# Reading a nanobody's interface with a ubiquitin-like protein

The surface this nanobody covers is a set of strands and their adjoining loops on a ubiquitin-like protein from Clupeocephala, a group of bony fishes. It offers hydrophobic side chains, with charged ones around the edge.

Target sequence: MTSQRDLDTVNLRLILVSGKTQDFTFSPNDSATDIARHVFENWPAGWEEESVSSPSILRLIFQGRFLHGNVTLGALKLPPGRTTVMHLVARETLPEPNSHGQRNREKTTESSCCLLL

Starting nanobody: QVQLQESGGGLVQAGGSLRLSCAASGTGSRILISGWYRQAPGKEREFVAAIASSGSTHYADSVKGRFTISRDNAKNTVYLQMNSLKPEDTAVYYCAVLVFDRSDGDDYIYWGQGTQVTVSS

At the outset, the binder's CDR1 and CDR2 loops lie along target Ile15 to Gly19. CDR3 covers target Ile61, Phe66, Val89 and Arg91, while the framework meets target Gln63 and Gly64. Numbering runs sequentially along each chain, without an antibody scheme.

All structures and effects on binding here are computed rather than measured, and they may be mistaken. Each variant adds mutations to the binder and is compared with the incumbent, the best design so far. Mutations come in pairs, so any explanation is an inference.

## 1. Asp107 to Glu, Ile109 to Gln

In CDR3, Asp107 forms a salt bridge with target Arg91, and Ile109 rests against target Ile61 and Gly64 to Phe66. What follows from a longer acid and a polar amide?

Result: The pair is predicted to diminish binding sharply, and the starting design stays. No reliable pose emerges. Glutamine may be a poor substitute on a largely hydrophobic patch.

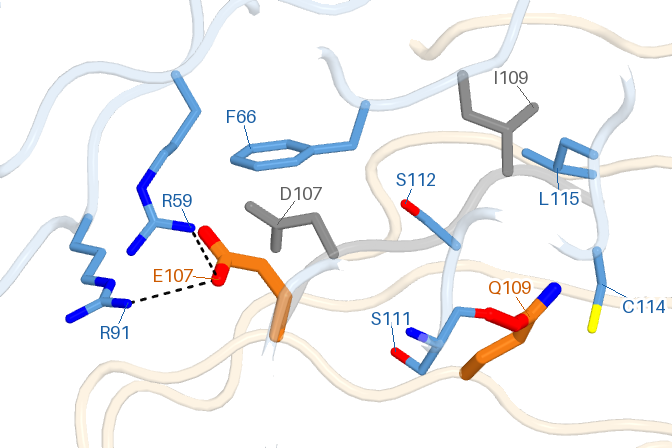
Asp107 to Glu and Ile109 to Gln near target Arg59, Phe66 and Arg91, with old side chains gray, new ones orange and target residues blue. Here and below, any dashes link polar atoms that lie close in one sampled model; the text follows the consensus of the predictions, so the two can differ.

## 2. Ser56 to Ala, Asp107 to Leu

Ser56 in CDR2 only grazes target Ser18 and Gly19, while Asp107 pairs with target Arg91. How does trading a salt bridge for hydrocarbon fare?

Result: This variant is predicted to boost binding greatly and becomes the incumbent. The pose shifts, and Leu107 lies against target Val89, Ala90 and Arg91. Ala56 remains peripheral, so the new hydrophobic contact is the likelier, though unproven, cause.

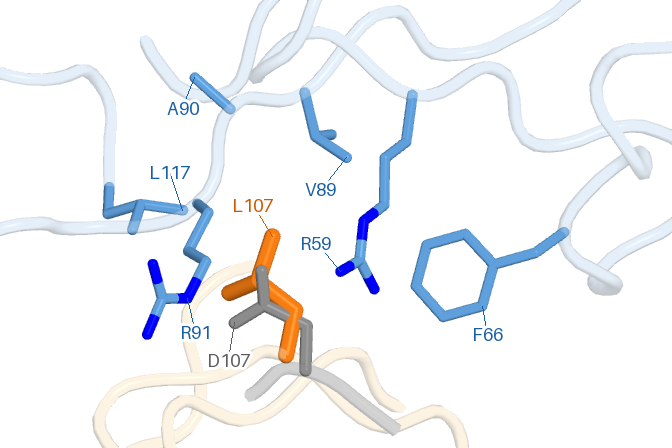
Asp107 to Leu beside target Val89, Ala90 and Arg91.

## 3. Ile33 to Ser, Ser54 to Gln

Ile33 in CDR1 sits against target Val17 and His87. Ser54 in CDR2 hydrogen-bonds to the backbone of target Ser18. What if one shrinks and the other grows?

Result: The change is predicted to be harmful. In a shifted pose, Ser33 just brushes His87 and Gln54 loses the hydrogen bond. Either loss could be responsible.

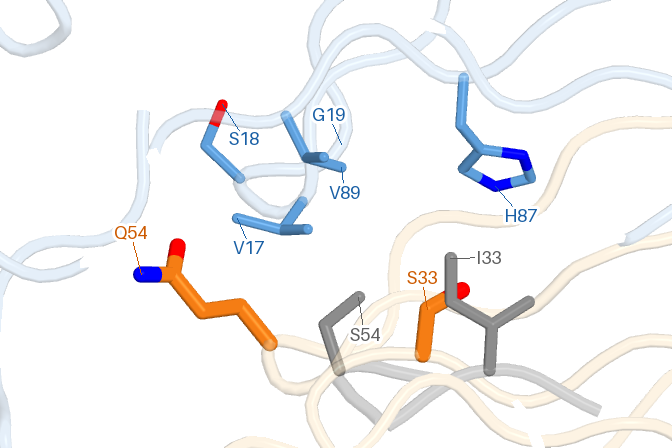
Ile33 to Ser and Ser54 to Gln near target Val17, Ser18 and His87.

## 4. Ile33 to Glu, Ile109 to Val

Ile33 covers target Val17 and His87, and Ile109 covers the patch around target Phe66. What do a new charge and a shorter branch do?

Result: Together they are predicted to be very harmful, and no dependable pose is found. Burying an acid beside Val17 is probably costly, and valine may underfill the other site.

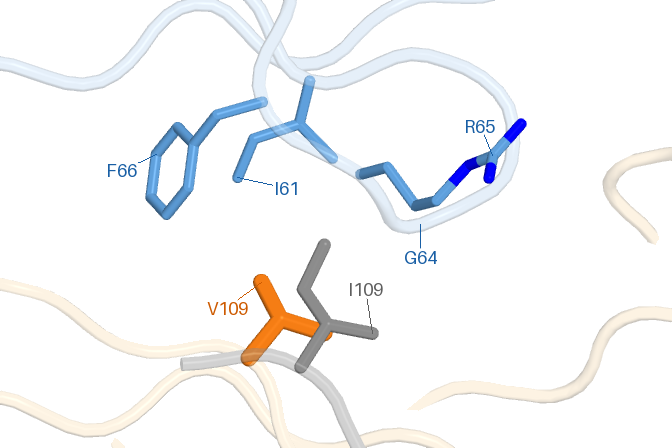
Ile109 to Val with target Ile61, Gly64, Arg65 and Phe66.

## 5. Ala56 to Gln, His58 to Tyr

Ala56 hardly reaches the target. His58, also in CDR2, touches target Ile15, Gly19 and Thr21 and hydrogen-bonds to the Gly19 backbone. How does extra bulk sit here?

Result: It is predicted to diminish binding severely. Gln56 now presses on Gly19, while Tyr58 keeps Ile15 and Thr21 but gives up Gly19 and its hydrogen bond. This edge may be too tight for both.

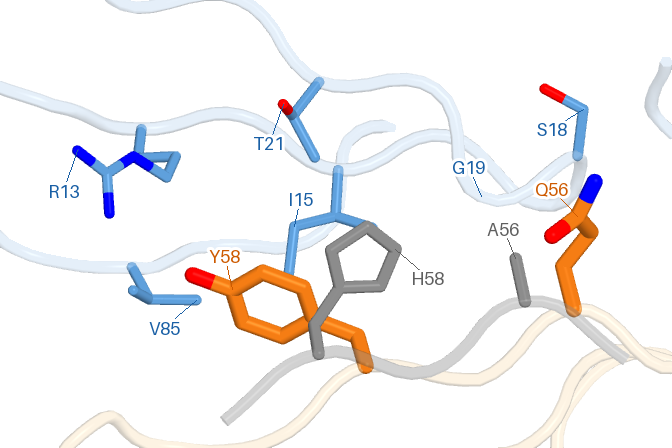
His58 to Tyr and Ala56 to Gln near target Ile15, Gly19 and Thr21.

## 6. Leu98 to Ile, Gly105 to Ala

Within CDR3, Leu98 contacts target Ile61, Phe66 and Val89, and Gly105 skims target Arg91 and Glu92. Do such modest substitutions register?

Result: They are predicted to be harmful. The pose shifts and Ile98 retains only Ile61. The Ala105 backbone hydrogen-bonds to Arg91 and CDR2 gains contacts with target Val17 and Ser18, apparently without making up for leucine's lost reach.

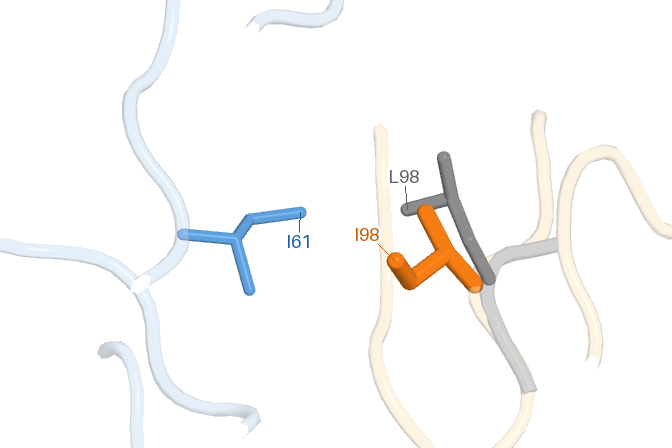
Leu98 to Ile beside target Ile61.

## 7. Gly105 to Asn, Leu107 to Phe

Gly105 lies loosely by target Arg91 and Glu92, and Leu107 covers target Val89 to Arg91. What do an amide and an aromatic ring bring?

Result: This pairing is predicted to diminish binding. Asn105 makes little contact. Phe107 adds target Phe66, but binder Leu98 loses target Val89, suggesting that the ring crowds its neighbor.

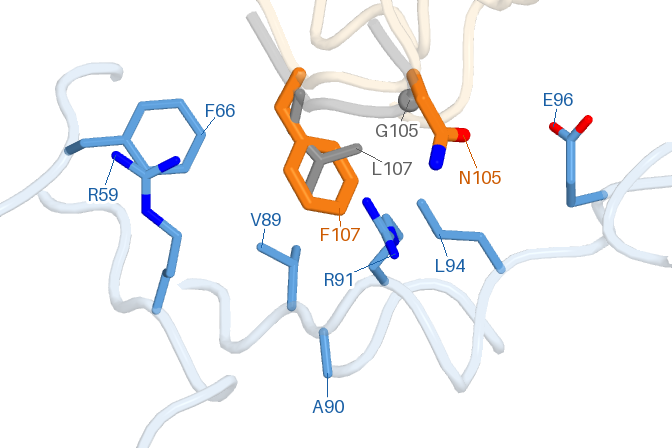
Leu107 to Phe and Gly105 to Asn near target Phe66, Val89 and Arg91.

## 8. Ser54 to Asp, Phe100 to Trp

Ser54 bonds to the backbone of target Ser18, and Phe100 in CDR3 leans on target Glu92. How will an acid and a larger ring behave?

Result: The variant is predicted to be highly harmful. The binder docks differently, with Asp54 at target Ile15 and Thr21 and Trp100 at target Val89. The original arrangement may not accommodate one or both.

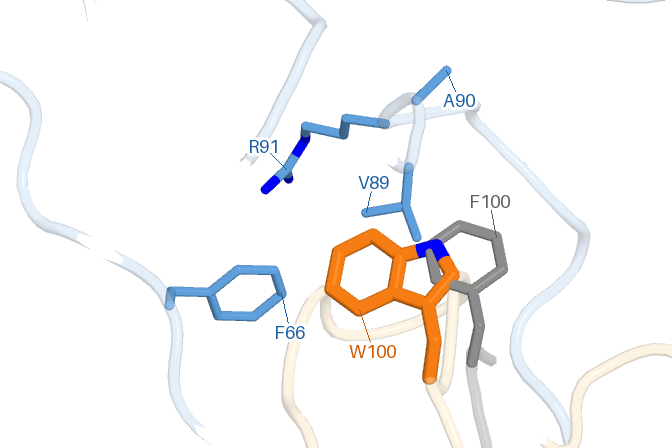
Phe100 to Trp near target Phe66, Val89 and Arg91.

## 9. Ile33 to Glu, Leu107 to Met

Ile33 meets target Val17 and His87, and Leu107 meets target Val89 to Arg91. What happens when glutamate is paired with a flexible methionine?

Result: The combination is predicted to diminish binding. In a different pose, Glu33 hydrogen-bonds to His87 and the backbone of the target's tail, while Met107 moves to target Ile61 and Gly64 to Phe66. These contacts seem a poor exchange for the original packing.

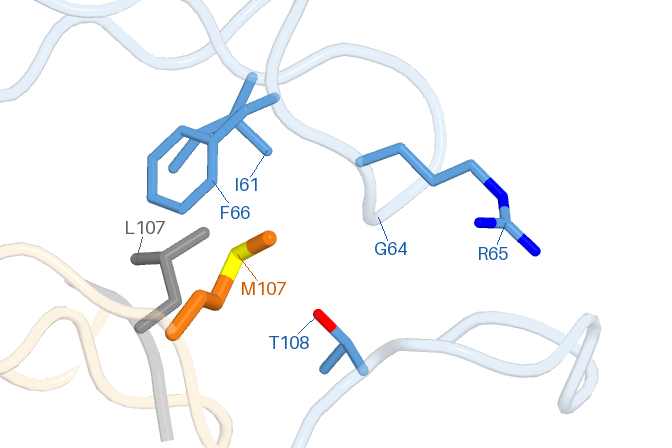
Leu107 to Met with target Ile61, Gly64, Arg65 and Phe66.

## 10. Phe100 to Leu, Leu107 to Ala

Phe100 rests on target Glu92, and Leu107 on target Val89 to Arg91. What does trimming both do?

Result: Trimming is predicted to be harmful. Leu100 scarcely reaches Glu92, and Ala107 only grazes target Arg59 and Phe66. Less buried surface is the probable reason.

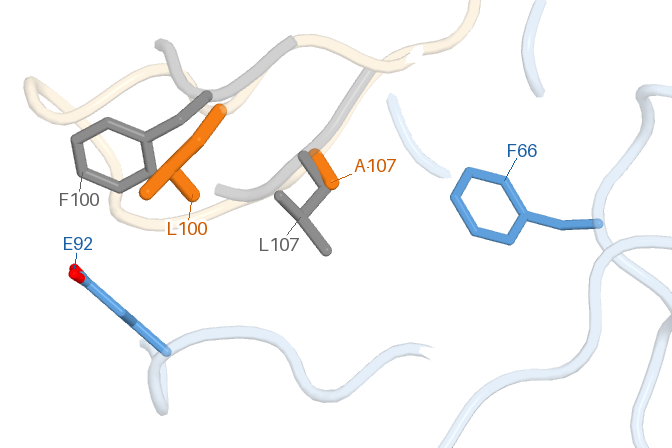
Leu107 to Ala and Phe100 to Leu near target Phe66 and Glu92.

## 11. Ile33 to Phe, Ile109 to Ser

Ile33 touches target Val17 and His87, while Ile109 spans target Ile61 and Gly64 to Phe66. What comes of enlarging one and shrinking the other?

Result: This is predicted to diminish binding steeply. Phe33 adds target Leu16 and Val89, but Ser109 keeps only a faint touch on Phe66, and binder His58 stops packing against target Gly19 and Thr21. Uncovering the Ile109 patch plausibly outweighs any gain.

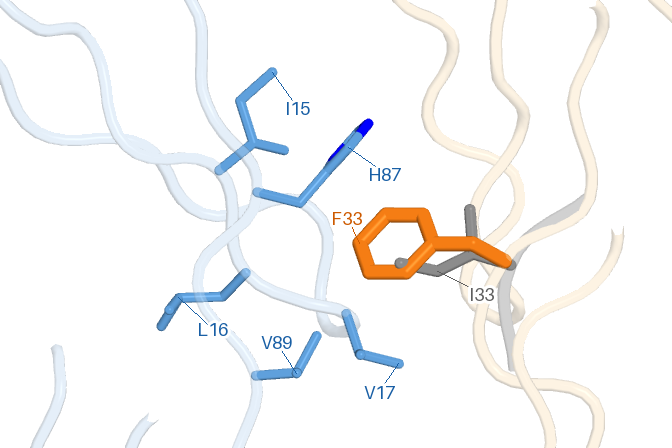
Ile33 to Phe among target Leu16, Val17, His87 and Val89.

## 12. Ala52 to Met, Phe100 to Arg

Ala52 in CDR2 just reaches target Val17, and Phe100 lies on target Glu92. How do long, flexible side chains fare there?

Result: They are predicted to be helpful, giving a new incumbent. Met52 settles against Val17, and Arg100 stays on Glu92 while hydrogen-bonding to the backbone of target Ala90. As the pose shifts, binder Ser54 gains a bond to the Val17 backbone, and binder His58 exchanges target Gly19 and Thr21 for Val85. Both mutations appear to match their surroundings, and neither can be credited alone.

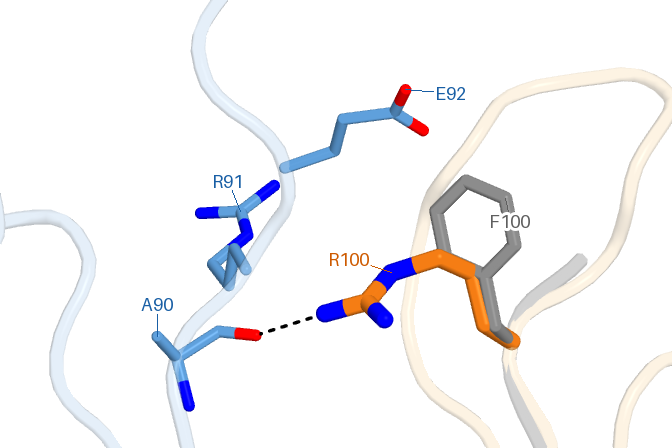
Phe100 to Arg beside target Ala90, Arg91 and Glu92.

## 13. Leu98 to Met, Asp106 to Asn

Leu98 sits among target Ile61, Phe66 and Val89, and Asp106 in CDR3 now forms a salt bridge with target Arg91. How much do branching and charge matter?

Result: The swap is predicted to diminish binding. Met98 keeps the same partners, but Asn106 offers Arg91 only a hydrogen bond, and binder Arg100 no longer packs against target Glu92. The missing charge is a reasonable suspect.

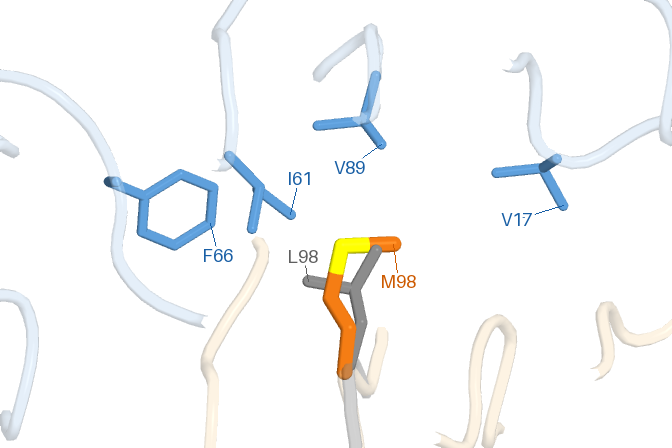
Leu98 to Met with target Val17, Ile61, Phe66 and Val89.

## 14. Ile33 to Leu, Ser53 to Pro

Ile33 contacts target Val17 and His87, and Ser53 in CDR2 lightly touches Val17. What do an isomer and a rigid ring change?

Result: The two are predicted to be harmful. The pose shifts, Leu33 leaves Val17, and Pro53 stays marginal. Binder Ser54 loses its bond to Val17 too. New contacts with target Gly19, Arg105 and Lys107 seem not to repay the looser hold on that valine.

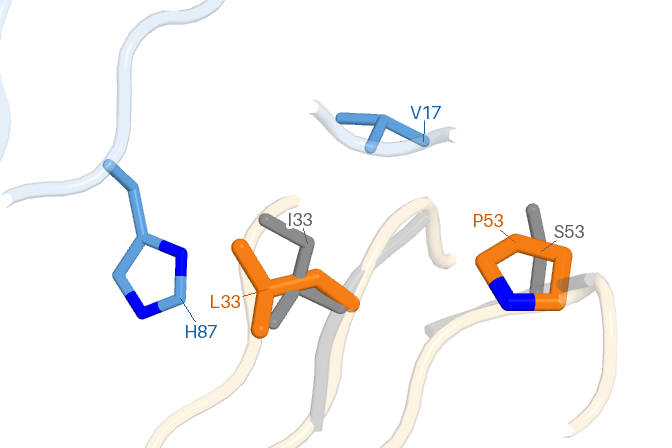
Ile33 to Leu and Ser53 to Pro near target Val17 and His87.

## 15. Ala56 to Leu, Leu98 to Ser

Ala56 skirts target Ser18 and Gly19, whereas Leu98 engages target Ile61, Phe66 and Val89. What if hydrophobic bulk moves from center to edge?

Result: The move is predicted to diminish binding drastically, leaving no trustworthy pose. Serine would presumably leave a gap over the hydrophobic cluster.

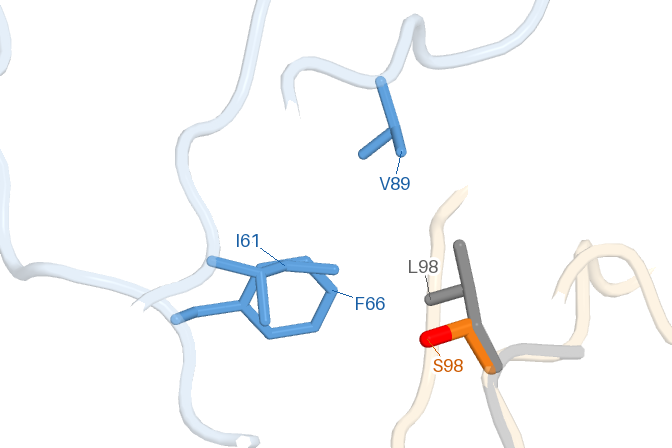
Leu98 to Ser with target Ile61, Phe66 and Val89.

## 16. Met52 to Arg, Leu98 to Ile

Met52 covers target Val17, and Leu98 touches target Ile61, Phe66 and Val89. How does a positive charge combine with a change of branching?

Result: This variant is predicted to be severely harmful, and its pose cannot be placed with confidence. Arginine probably suits Val17 poorly, and Ile98 has already shown reduced contact in variant 6.

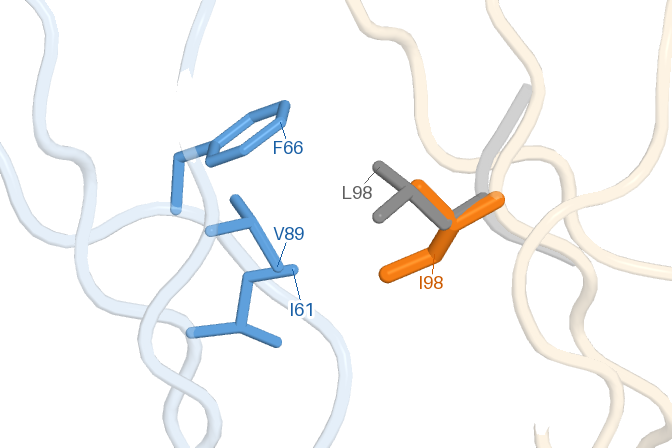
Leu98 to Ile with target Ile61, Phe66 and Val89.

## 17. Gly55 to Ser, Gly105 to Arg

Gly55 in CDR2 has no consistent target contact, and Gly105 only brushes target Glu92. What does giving them side chains do?

Result: It is predicted to boost binding, and this variant takes over as incumbent. Ser55 still lacks a steady contact, while Arg105 lies against Glu92 and forms a salt bridge. That charge pairing is the likelier explanation.

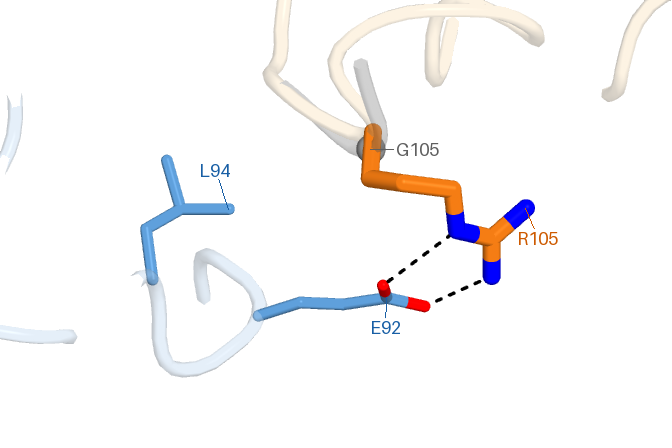
Gly105 to Arg beside target Glu92 and Leu94.

## 18. Ser53 to Asn, Arg105 to Gln

Ser53 grazes target Val17, and the binder's Arg105 pairs with target Glu92. What do neutral amides do in their place?

Result: They are predicted to be harmful. Asn53 remains marginal, Gln105 loses the salt bridge, and the shifted pose breaks binder Ser54's bond to Val17. This fits a role for positive charge at 105 without isolating it.

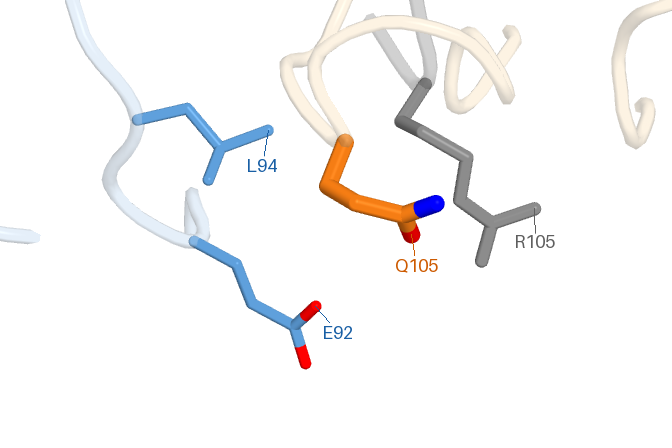
Arg105 to Gln beside target Glu92 and Leu94.

## What this target wants

The best design is variant 17, predicted to bind far better than the start, with a confidently modelled interface. It carries Ala52 to Met, Gly55 to Ser, Ser56 to Ala, Phe100 to Arg, Gly105 to Arg and Asp107 to Leu.

Final nanobody: QVQLQESGGGLVQAGGSLRLSCAASGTGSRILISGWYRQAPGKEREFVAAIMSSSATHYADSVKGRFTISRDNAKNTVYLQMNSLKPEDTAVYYCAVLVRDRSDRDLYIYWGQGTQVTVSS

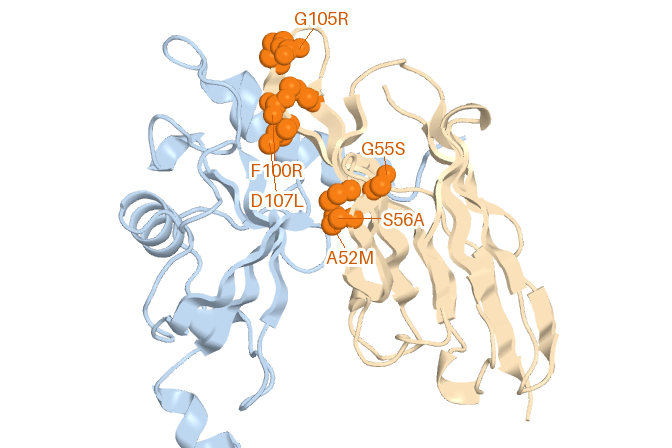
The whole final complex, with the target pale blue, the binder pale orange and side chains that differ from the start as orange spheres.

The predictions favor branched hydrophobic side chains at the center: binder Leu98, Leu107 and Ile109 over target Ile61, Phe66 and Val89. Around target Val17 they favor binder Ile33 and Met52, with a small Ser54 bonding to the backbone and His58 against target Ile15 and Val85. At the rim they favor complementary charges, with binder Arg100 and Arg105 facing target Glu92 and binder Asp106 facing target Arg91.

Although no mutation is tested alone, the pattern argues against polar or undersized residues on the hydrophobic patches, bulk at binder position 56, and neutralizing the rim's charges. Even exchanging leucine and isoleucine at binder positions 33 or 98 is disfavored in the pairs tried, so shape appears to matter alongside hydrophobicity.